The target is a DUF6972 domain-containing protein from Cyanobacteriota.

Target sequence: MTSELINRHITLDARHIAKHLPGTPQMQRLLKKGQAAHVFNDENTMNQVAQCIIEEGEFIGTVRDYERYGMFFTEPIGYRISPDGSSIPLYYGEIKINADNQYHVIPRTRPSEE

Starting binder sequence: NLGLQRVPSGTRATIEVLMKKAGLTDEEIAAYLAGIEDPDKLSEEEMIEVIAYIERQAALRAQ

Modelled complex:
Amino acid sequence: MTSELINRHITLDARHIAKHLPGTPQMQRLLKKGQAAHVFNDENTMNQVAQCIIEEGEFIGTVRDYERYGMFFTEPIGYRISPDGSSIPLYYGEIKINADNQYHVIPRTRPSEE
Amino acid sequence: NLGLQRVPSGTRATIEVLMKKAGLTDEEIAAYLAGIEDPDKLSEEEMIEVIAYIERQAALRAQ
């Protein structure tokens, strides 16, 4: 079942944007904590990925209070950056929708687990 | 823009698409996946290893 989101009123949750964009203080804070950062190539890619998922994404389940939709792309949409500075390309995009119909979008290696 | 593609039904199908784009033959893809316990249920660490392998293969085959 694709496109279930196209008729649903959801709004962007701006609180999560910065940590998924390259070079932000929020991204750098994750790396300083010893965590990997998952970032889009840029904000335009993030917006395009979100729109693709809204139109064609597959429901992948609910975790806690988030519904999740996602899809794979055939070109890199972003990178997973490790604290040592190494990175790999990412091909999976995921939106998470909370109980207030606010969403944010995350680049991932694969569909997240429940 | 992003070269929109149909969403594969699972992780294995996506890996196969990415490996084909990197230049692997069907036989090479089958051989690689045969070494994976459950290619439809990869851990994140396993998926990271697969992506790194695909990236390396794409680079080697582009030389």
């Amino acid at each position: 079942m694709t496109s279930e989101l196209i008729n649903r009123h959801i709004t962007l949750d701006a609180r999560h944007i910065a940590k998924h964009l390259p070079g932000t203080p929020q991204m750098q804070r994750l790396l300083k904590k010893g965590q990997a950062a998952h970032v889009f190539n840029d904000e335009n890619t993030m917006n395009q990925v979100a729109q693709c998922i809204i139109e064609e994404g597959e429901f992948i389940g609910t975790v806690r209070d988030y519904e999740r939709y996602g899809m794979f792309f055939t070109e890199p949409i972003g990178y997973r950056i490790s604290p040592d500075g190494s990175s790999i390309p990412l091909y999976y995009g995921e939106i998470k929708i909370n109980a207030d119909n606010q969403y944010h979008v995350i680049p991932r290696t694969r569909p997240s687990e429940e | 823009n992003l070269g929109l593609q149909r969403v594969p039904s699972g992780t294995r199908a996506t890996i196969e698409v990415l490996m084909k784009k990197a230049g692997l033959t069907d036989e090479e893809i089958a051989a690689y996946l045969a070494g994976i316990e459950d290619p439809d249920k990869l851990s994140e660490e396993e998926m990271i290893e697969v992506i790194a392998y695909i990236e390396r293969q794409a680079a080697l085959r582009a030389q």

All structures and outcomes described here are computed predictions, judged at the binding interface, and none is a measurement.

## Variant 1: positions 1, 4 and 21

Once N1→V, L4→R and K21→M are introduced, the binder is predicted to bind more weakly. In the binder's opening loop, L4 rests on target C52; arginine keeps that contact and adds salt bridges to target E55 and E56. In helix 1, methionine trades K21's salt bridge with target E75 for contact with T74 and Y91. Position 1 is marginal either way. These exchanges do not clearly explain the loss. The starting design remains the incumbent, the best so far.

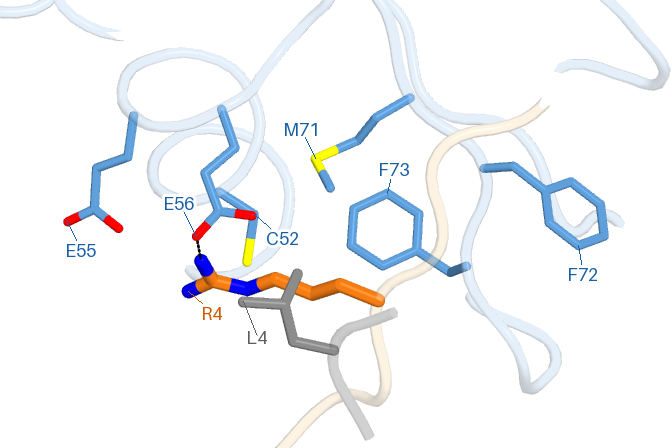
L4→R near target C52, E55 and E56, with the old side chain gray, the new one orange and target residues blue. These views use one predicted model apiece and draw its polar contacts as dashes; the text goes by what most predictions agree on, which may be fewer bonds.

## Variant 2: positions 42 and 44

There is reason to expect that L42→I with E44→N makes binding much weaker. In the incumbent, the backbone of loop residue L42 hydrogen-bonds to target R110, while E44, in helix 3, lies loosely beside target H38, R80, T109 and R110. The variant has no reliable placement on the target. Removing a negative charge near arginines may be costly, but either mutation could be responsible.

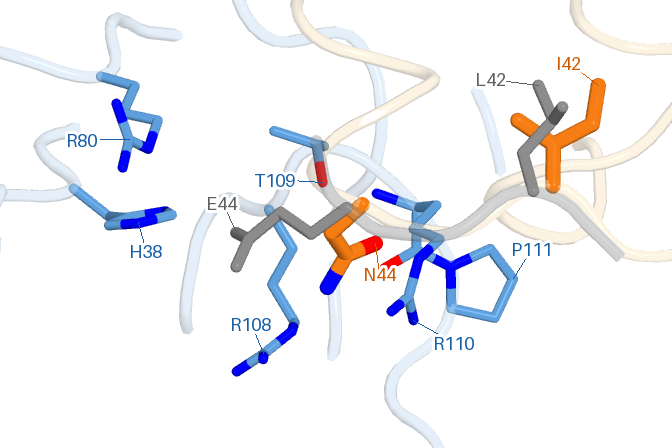
L42→I and E44→N laid onto the incumbent's pose, near target H38, R80 and R110.

## Variant 3: positions 4, 7 and 47

The variant with L4→I, V7→S and M47→F is predicted to bind about as strongly as the incumbent. Residue 4 moves from target C52 to T45, Q48, F73 and E75. Serine pairs its backbone with target F72, which V7 only grazed, and phenylalanine extends M47's contact with target T109 to F72 and R110. Lost contacts at binder K21, I48 and I51 may offset these gains, and the incumbent stays.

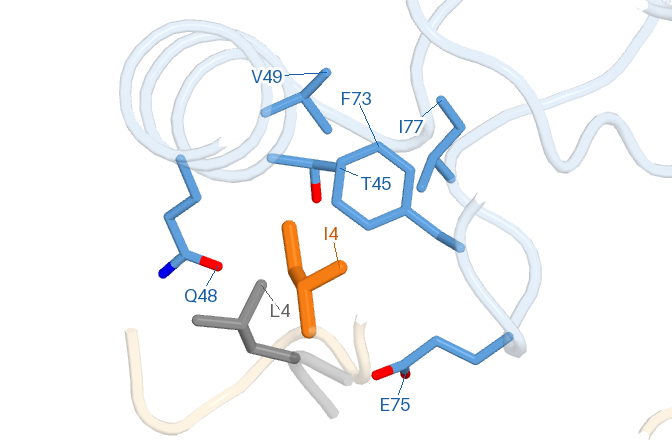
L4→I near target T45, Q48, F73 and E75, with the old binder laid onto the new pose.

## Variant 4: positions 42 and 44

With L42→M and E44→Y in place, the binder is expected to be much weaker. No dependable complex emerges, so new contacts cannot be read. Tyrosine puts a bulky, neutral ring where glutamate faced target R80 and R110, a plausible mismatch, though the methionine may also contribute.

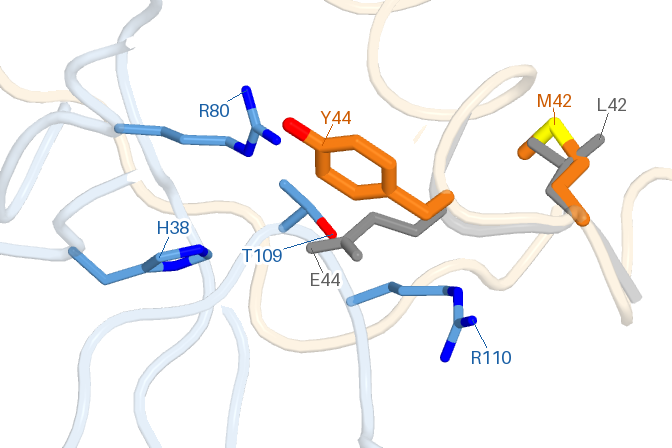
L42→M and E44→Y laid onto the incumbent's pose, near target R80, T109 and R110.

## Variant 5: positions 44 and 47

The predictions suggest that E44→W with M47→S greatly weakens binding. Again the binder's placement is uncertain, this time with L42 untouched. Tryptophan removes the charge at 44, and serine is probably too short to cover target T109 as methionine does.

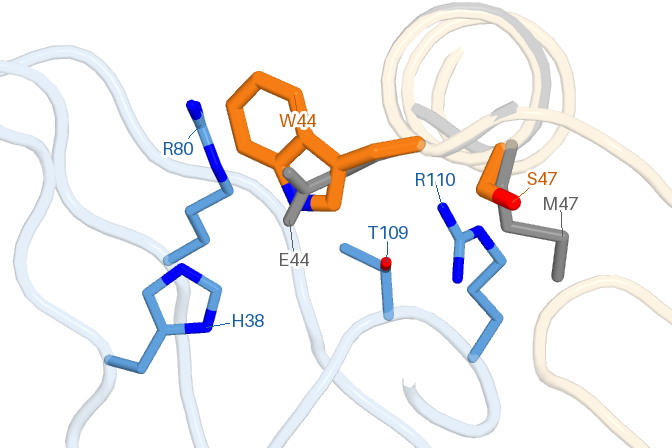
E44→W and M47→S laid onto the incumbent's pose, near target R80, T109 and R110.

## Variant 6: positions 3 and 43

For the variant with G3→L and S43→L, modelled binding roughly matches the incumbent's. G3's backbone hydrogen bond to target T74 disappears, and both leucines merely skim the target, although binder E44 and M47 gain contact with target T109 and R110, respectively. Hydrophobic bulk seems to offer little where it finds no surface to cover, and neither mutation is kept.

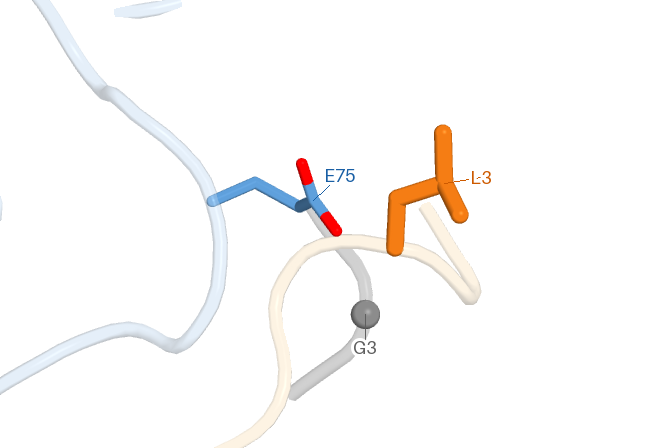
G3→L beside target E75.

## Variant 7: positions 5 and 52

Once Q5→E and A52→E are introduced, the binder becomes a tighter one in the prediction. Q5 only brushed target T74, whereas E5 lies against it and makes hydrogen bonds, including backbone-to-backbone pairing. In helix 3, E52 reaches target I88, which alanine did not; glutamate's methylene groups can cover a hydrophobic neighbor. Binder V7 and V17 also settle against target T74, though K21 loses its salt bridge. The gain belongs to the pair, and both mutations enter the new incumbent.

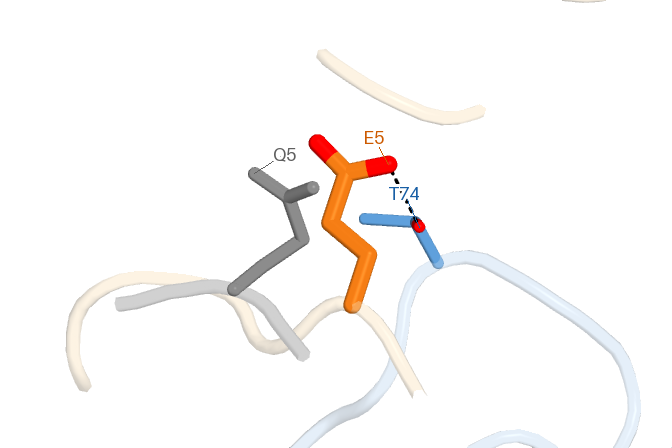
Q5→E beside target T74.

## Variant 8: positions 5, 9 and 47

There is reason to expect that E5→Y, S9→A and M47→N together make binding far weaker. The model cannot place this variant with confidence. Tyrosine replaces the residue anchored on target T74, alanine removes a hydroxyl near target E58, and asparagine shortens the side chain lying across target T109 and R110. Any of these could matter.

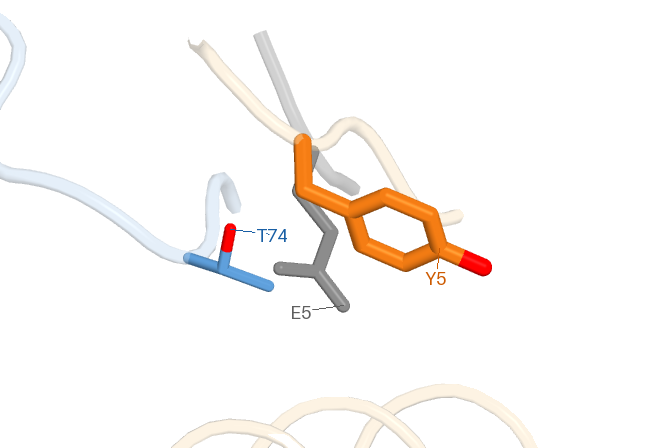
E5→Y beside target T74.

## Variant 9: positions 6 and 55

With R6→K and E55→Q, the variant is predicted to bind about as well as the incumbent. Binder R6 lies against target M71 and forms a salt bridge with E56, while lysine makes only glancing contact. Glutamine at binder position 55 still rests on target P89, so that contact appears not to need a charge. The contacts do not explain why losing the salt bridge costs so little. The incumbent is retained.

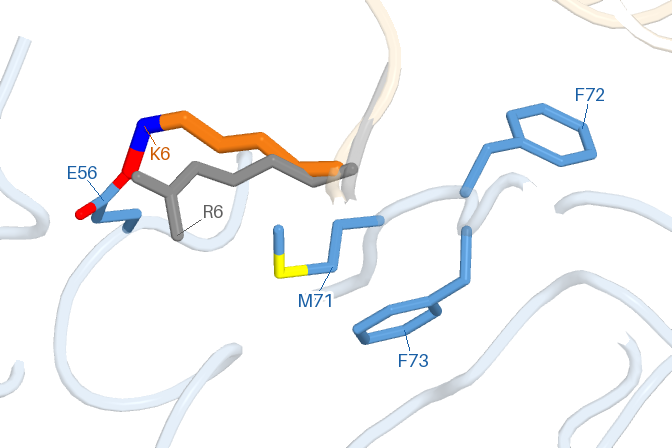
R6→K near target E56, M71 and F72.

## Variant 10: positions 2, 42 and 44

Once L2→P, L42→Q and E44→I are made, the binder is predicted to be far weaker, with no trustworthy bound arrangement. In the incumbent, the backbones of L2 and L42 hydrogen-bond to target Q48 and R110, and E44 forms a salt bridge with target R80. Proline constrains the backbone and lacks an amide hydrogen, while isoleucine cannot pair with arginine, so there are several possible causes.

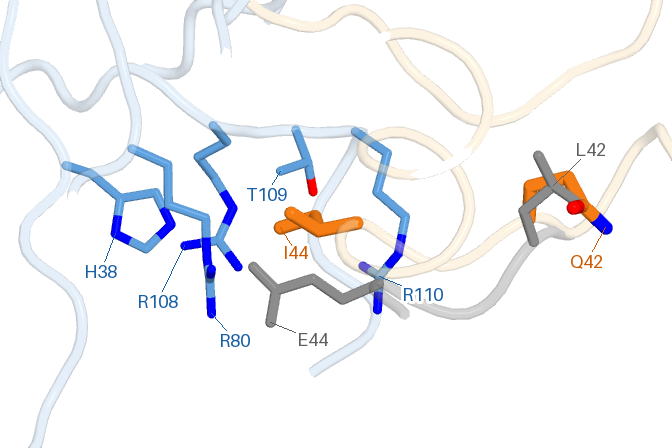
L42→Q and E44→I laid onto the incumbent's pose, near target R80, T109 and R110.

## Variant 11: positions 7 and 41

V7→L with K41→I is expected to weaken binding. Leucine preserves valine's backbone pairing with target F72 and its contacts along F72 to T74, and I41 only grazes target E113. Binder K21 regains its salt bridge, but E5 loses a hydrogen bond to target T74, and binder T11 and V17 lose contact with F72 and T74, respectively. The larger residue at 7 may be displacing its neighbors.

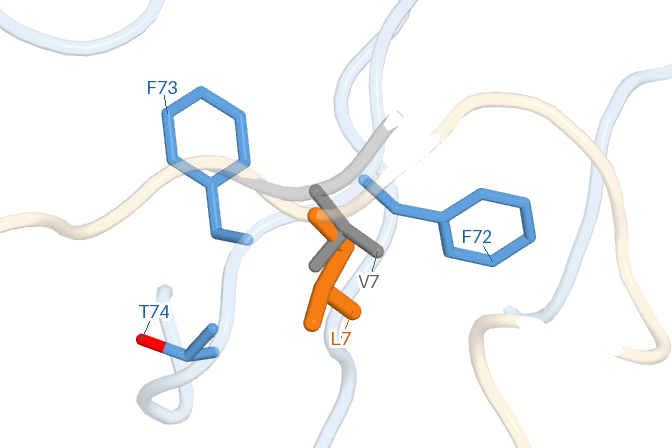
V7→L beside target F72, F73 and T74.

## Variant 12: positions 2 and 11

The variant carrying L2→M and T11→S binds less strongly than the incumbent in the model. Residue 2 loses its backbone hydrogen bond to target Q48. In helix 1, serine lacks threonine's methyl group and largely lets go of target F72. Binder I51 gains contact with target Y91, but this apparently does not compensate.

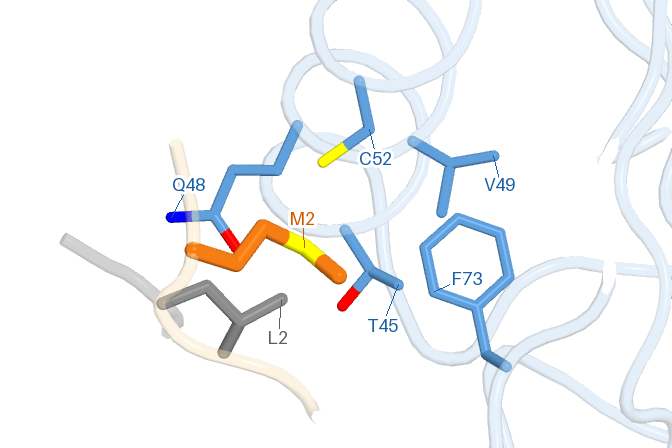
L2→M near target T45, Q48 and V49.

## Variant 13: positions 7, 50 and 60

Once V7→G, V50→A and L60→E are introduced, the binder is predicted to become much tighter. Glycine gives up valine's side-chain contacts but keeps the backbone pairing with target F72. Binder E5 now engages target E75, including through a backbone hydrogen bond, and binder R6 reaches target C52. Removing the side chain may let the loop fit more closely. Positions 50 and 60, in helix 3, make no lasting target contact before or after, but could act through the fold. All three mutations pass into the new incumbent.

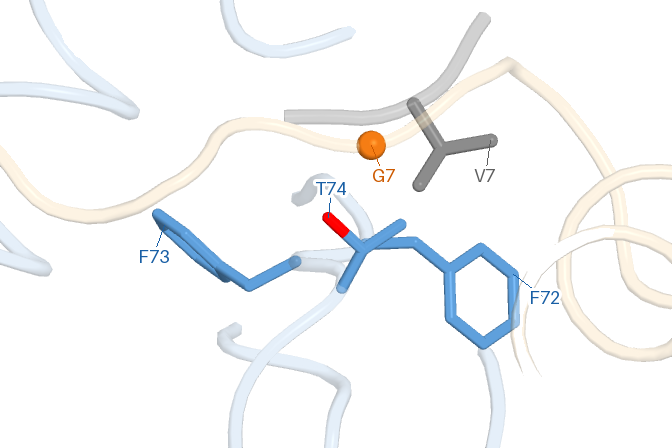
V7→G beside target F72, F73 and T74.

## Variant 14: positions 42 and 44

There is reason to expect that L42→I with E44→D makes binding neither stronger nor weaker. Isoleucine keeps the backbone hydrogen bond to target R110. Where E44 rested against target T109, aspartate hydrogen-bonds to it and forms a salt bridge with R110. The contrast with variant 2, which also has I42, suggests that the charge at 44 matters, although the surrounding sequence has since changed. The incumbent stands.

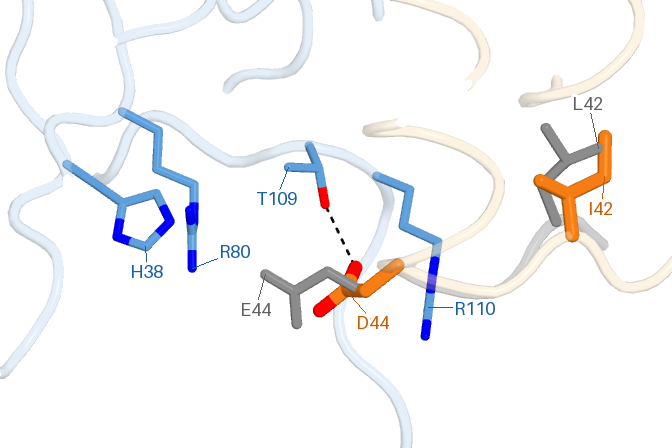
L42→I and E44→D near target R80, T109 and R110.

## Variant 15: positions 18, 44 and 51

The variant with L18→Y, E44→H and I51→Y is predicted to bind far less strongly than the incumbent, and its position on the target is unresolved. Binder L18 and I51 normally meet at target Y91, with L18 also covering T74 and I51 covering I88 and P89. Tyrosines may overcrowd this shared surface, while histidine again removes the acid at 44.

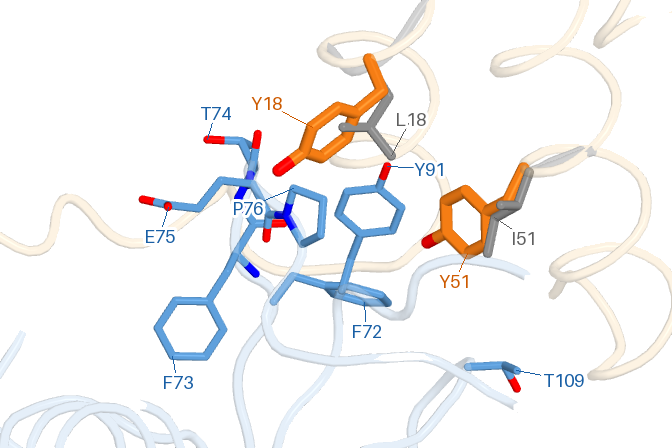
L18→Y and I51→Y laid onto the incumbent's pose, near target F72, T74 and Y91.

## Variant 16: positions 7, 42 and 51

With G7→T, L42→I and I51→Y introduced, the binder is expected to be much weaker. Threonine loses the backbone pairing with target F72, and binder L4 and E5 also shed contacts. Tyrosine leaves target I88 and P89, keeping Y91 and hydrogen-bonding to the backbone of T109. Residue 42 loses its bond to target R110, but since I42 is tolerated in variant 14, positions 7 and 51 are the likelier causes.

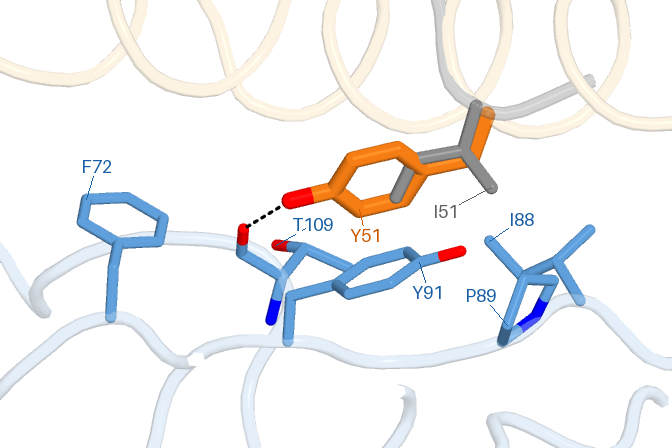
I51→Y near target I88, P89, Y91 and T109.

## Variant 17: positions 5, 44 and 52

The predictions indicate that E5→N, E44→D and E52→A together weaken binding. Asparagine keeps the backbone bonds to target T74 and E75 and removes a like-charge encounter with E75, but loses glutamate's snug contact with both and a further hydrogen bond to T74. Alanine no longer reaches target I88. D44 bonds to target T109 and R110 as in variant 14, so the loss probably comes from position 5, position 52 or both.

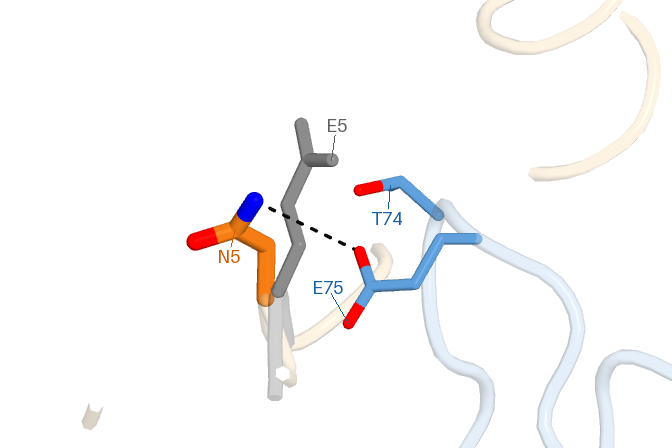
E5→N beside target T74 and E75.

## What the target wants

The best design is variant 13, which carries Q5→E, V7→G, V50→A, A52→E and L60→E. It is predicted to bind far more strongly than the starting design, with a confidently modelled interface.

Final binder sequence: NLGLERGPSGTRATIEVLMKKAGLTDEEIAAYLAGIEDPDKLSEEEMIEAIEYIERQAAERAQ

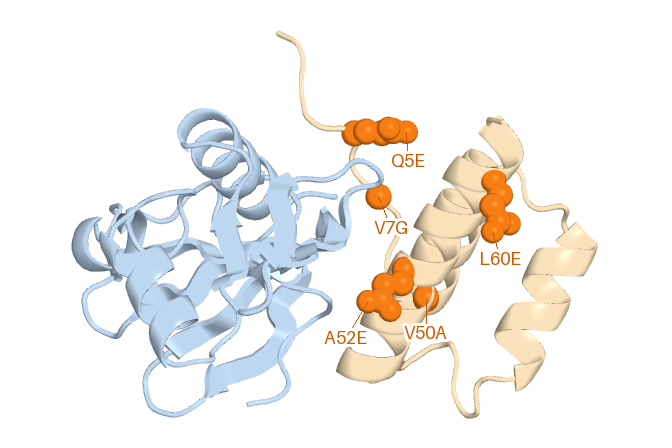
The final complex, with the target pale blue, the binder pale orange and side chains that differ from the start as orange spheres.

The predictions favor an opening loop that pairs its backbone with the target's F72 to E75 stretch, with glutamate at binder position 5 and glycine at 7. Beside these, binder L4 sits against target Q48, V49 and F73, and R6 forms salt bridges with target E55 and E56, though lysine is tolerated. From helix 1, T11 and T14 cover target F72, while V17 and L18 cover T74.

In helix 3, the predictions favor an acid at 44, facing target R80 and R110, and a sizeable hydrophobic residue at 47, over T109. Binder I48, I51 and E52 cover the patch formed by target I88, P89 and Y91, and the backbone at 42 holds target R110.

The changes to avoid are loss of the negative charge at 44, short polar residues at 47, tyrosine at 51, and leucine or threonine at 7. Each appears only alongside other mutations, so these cautions are inferences from the predicted pattern.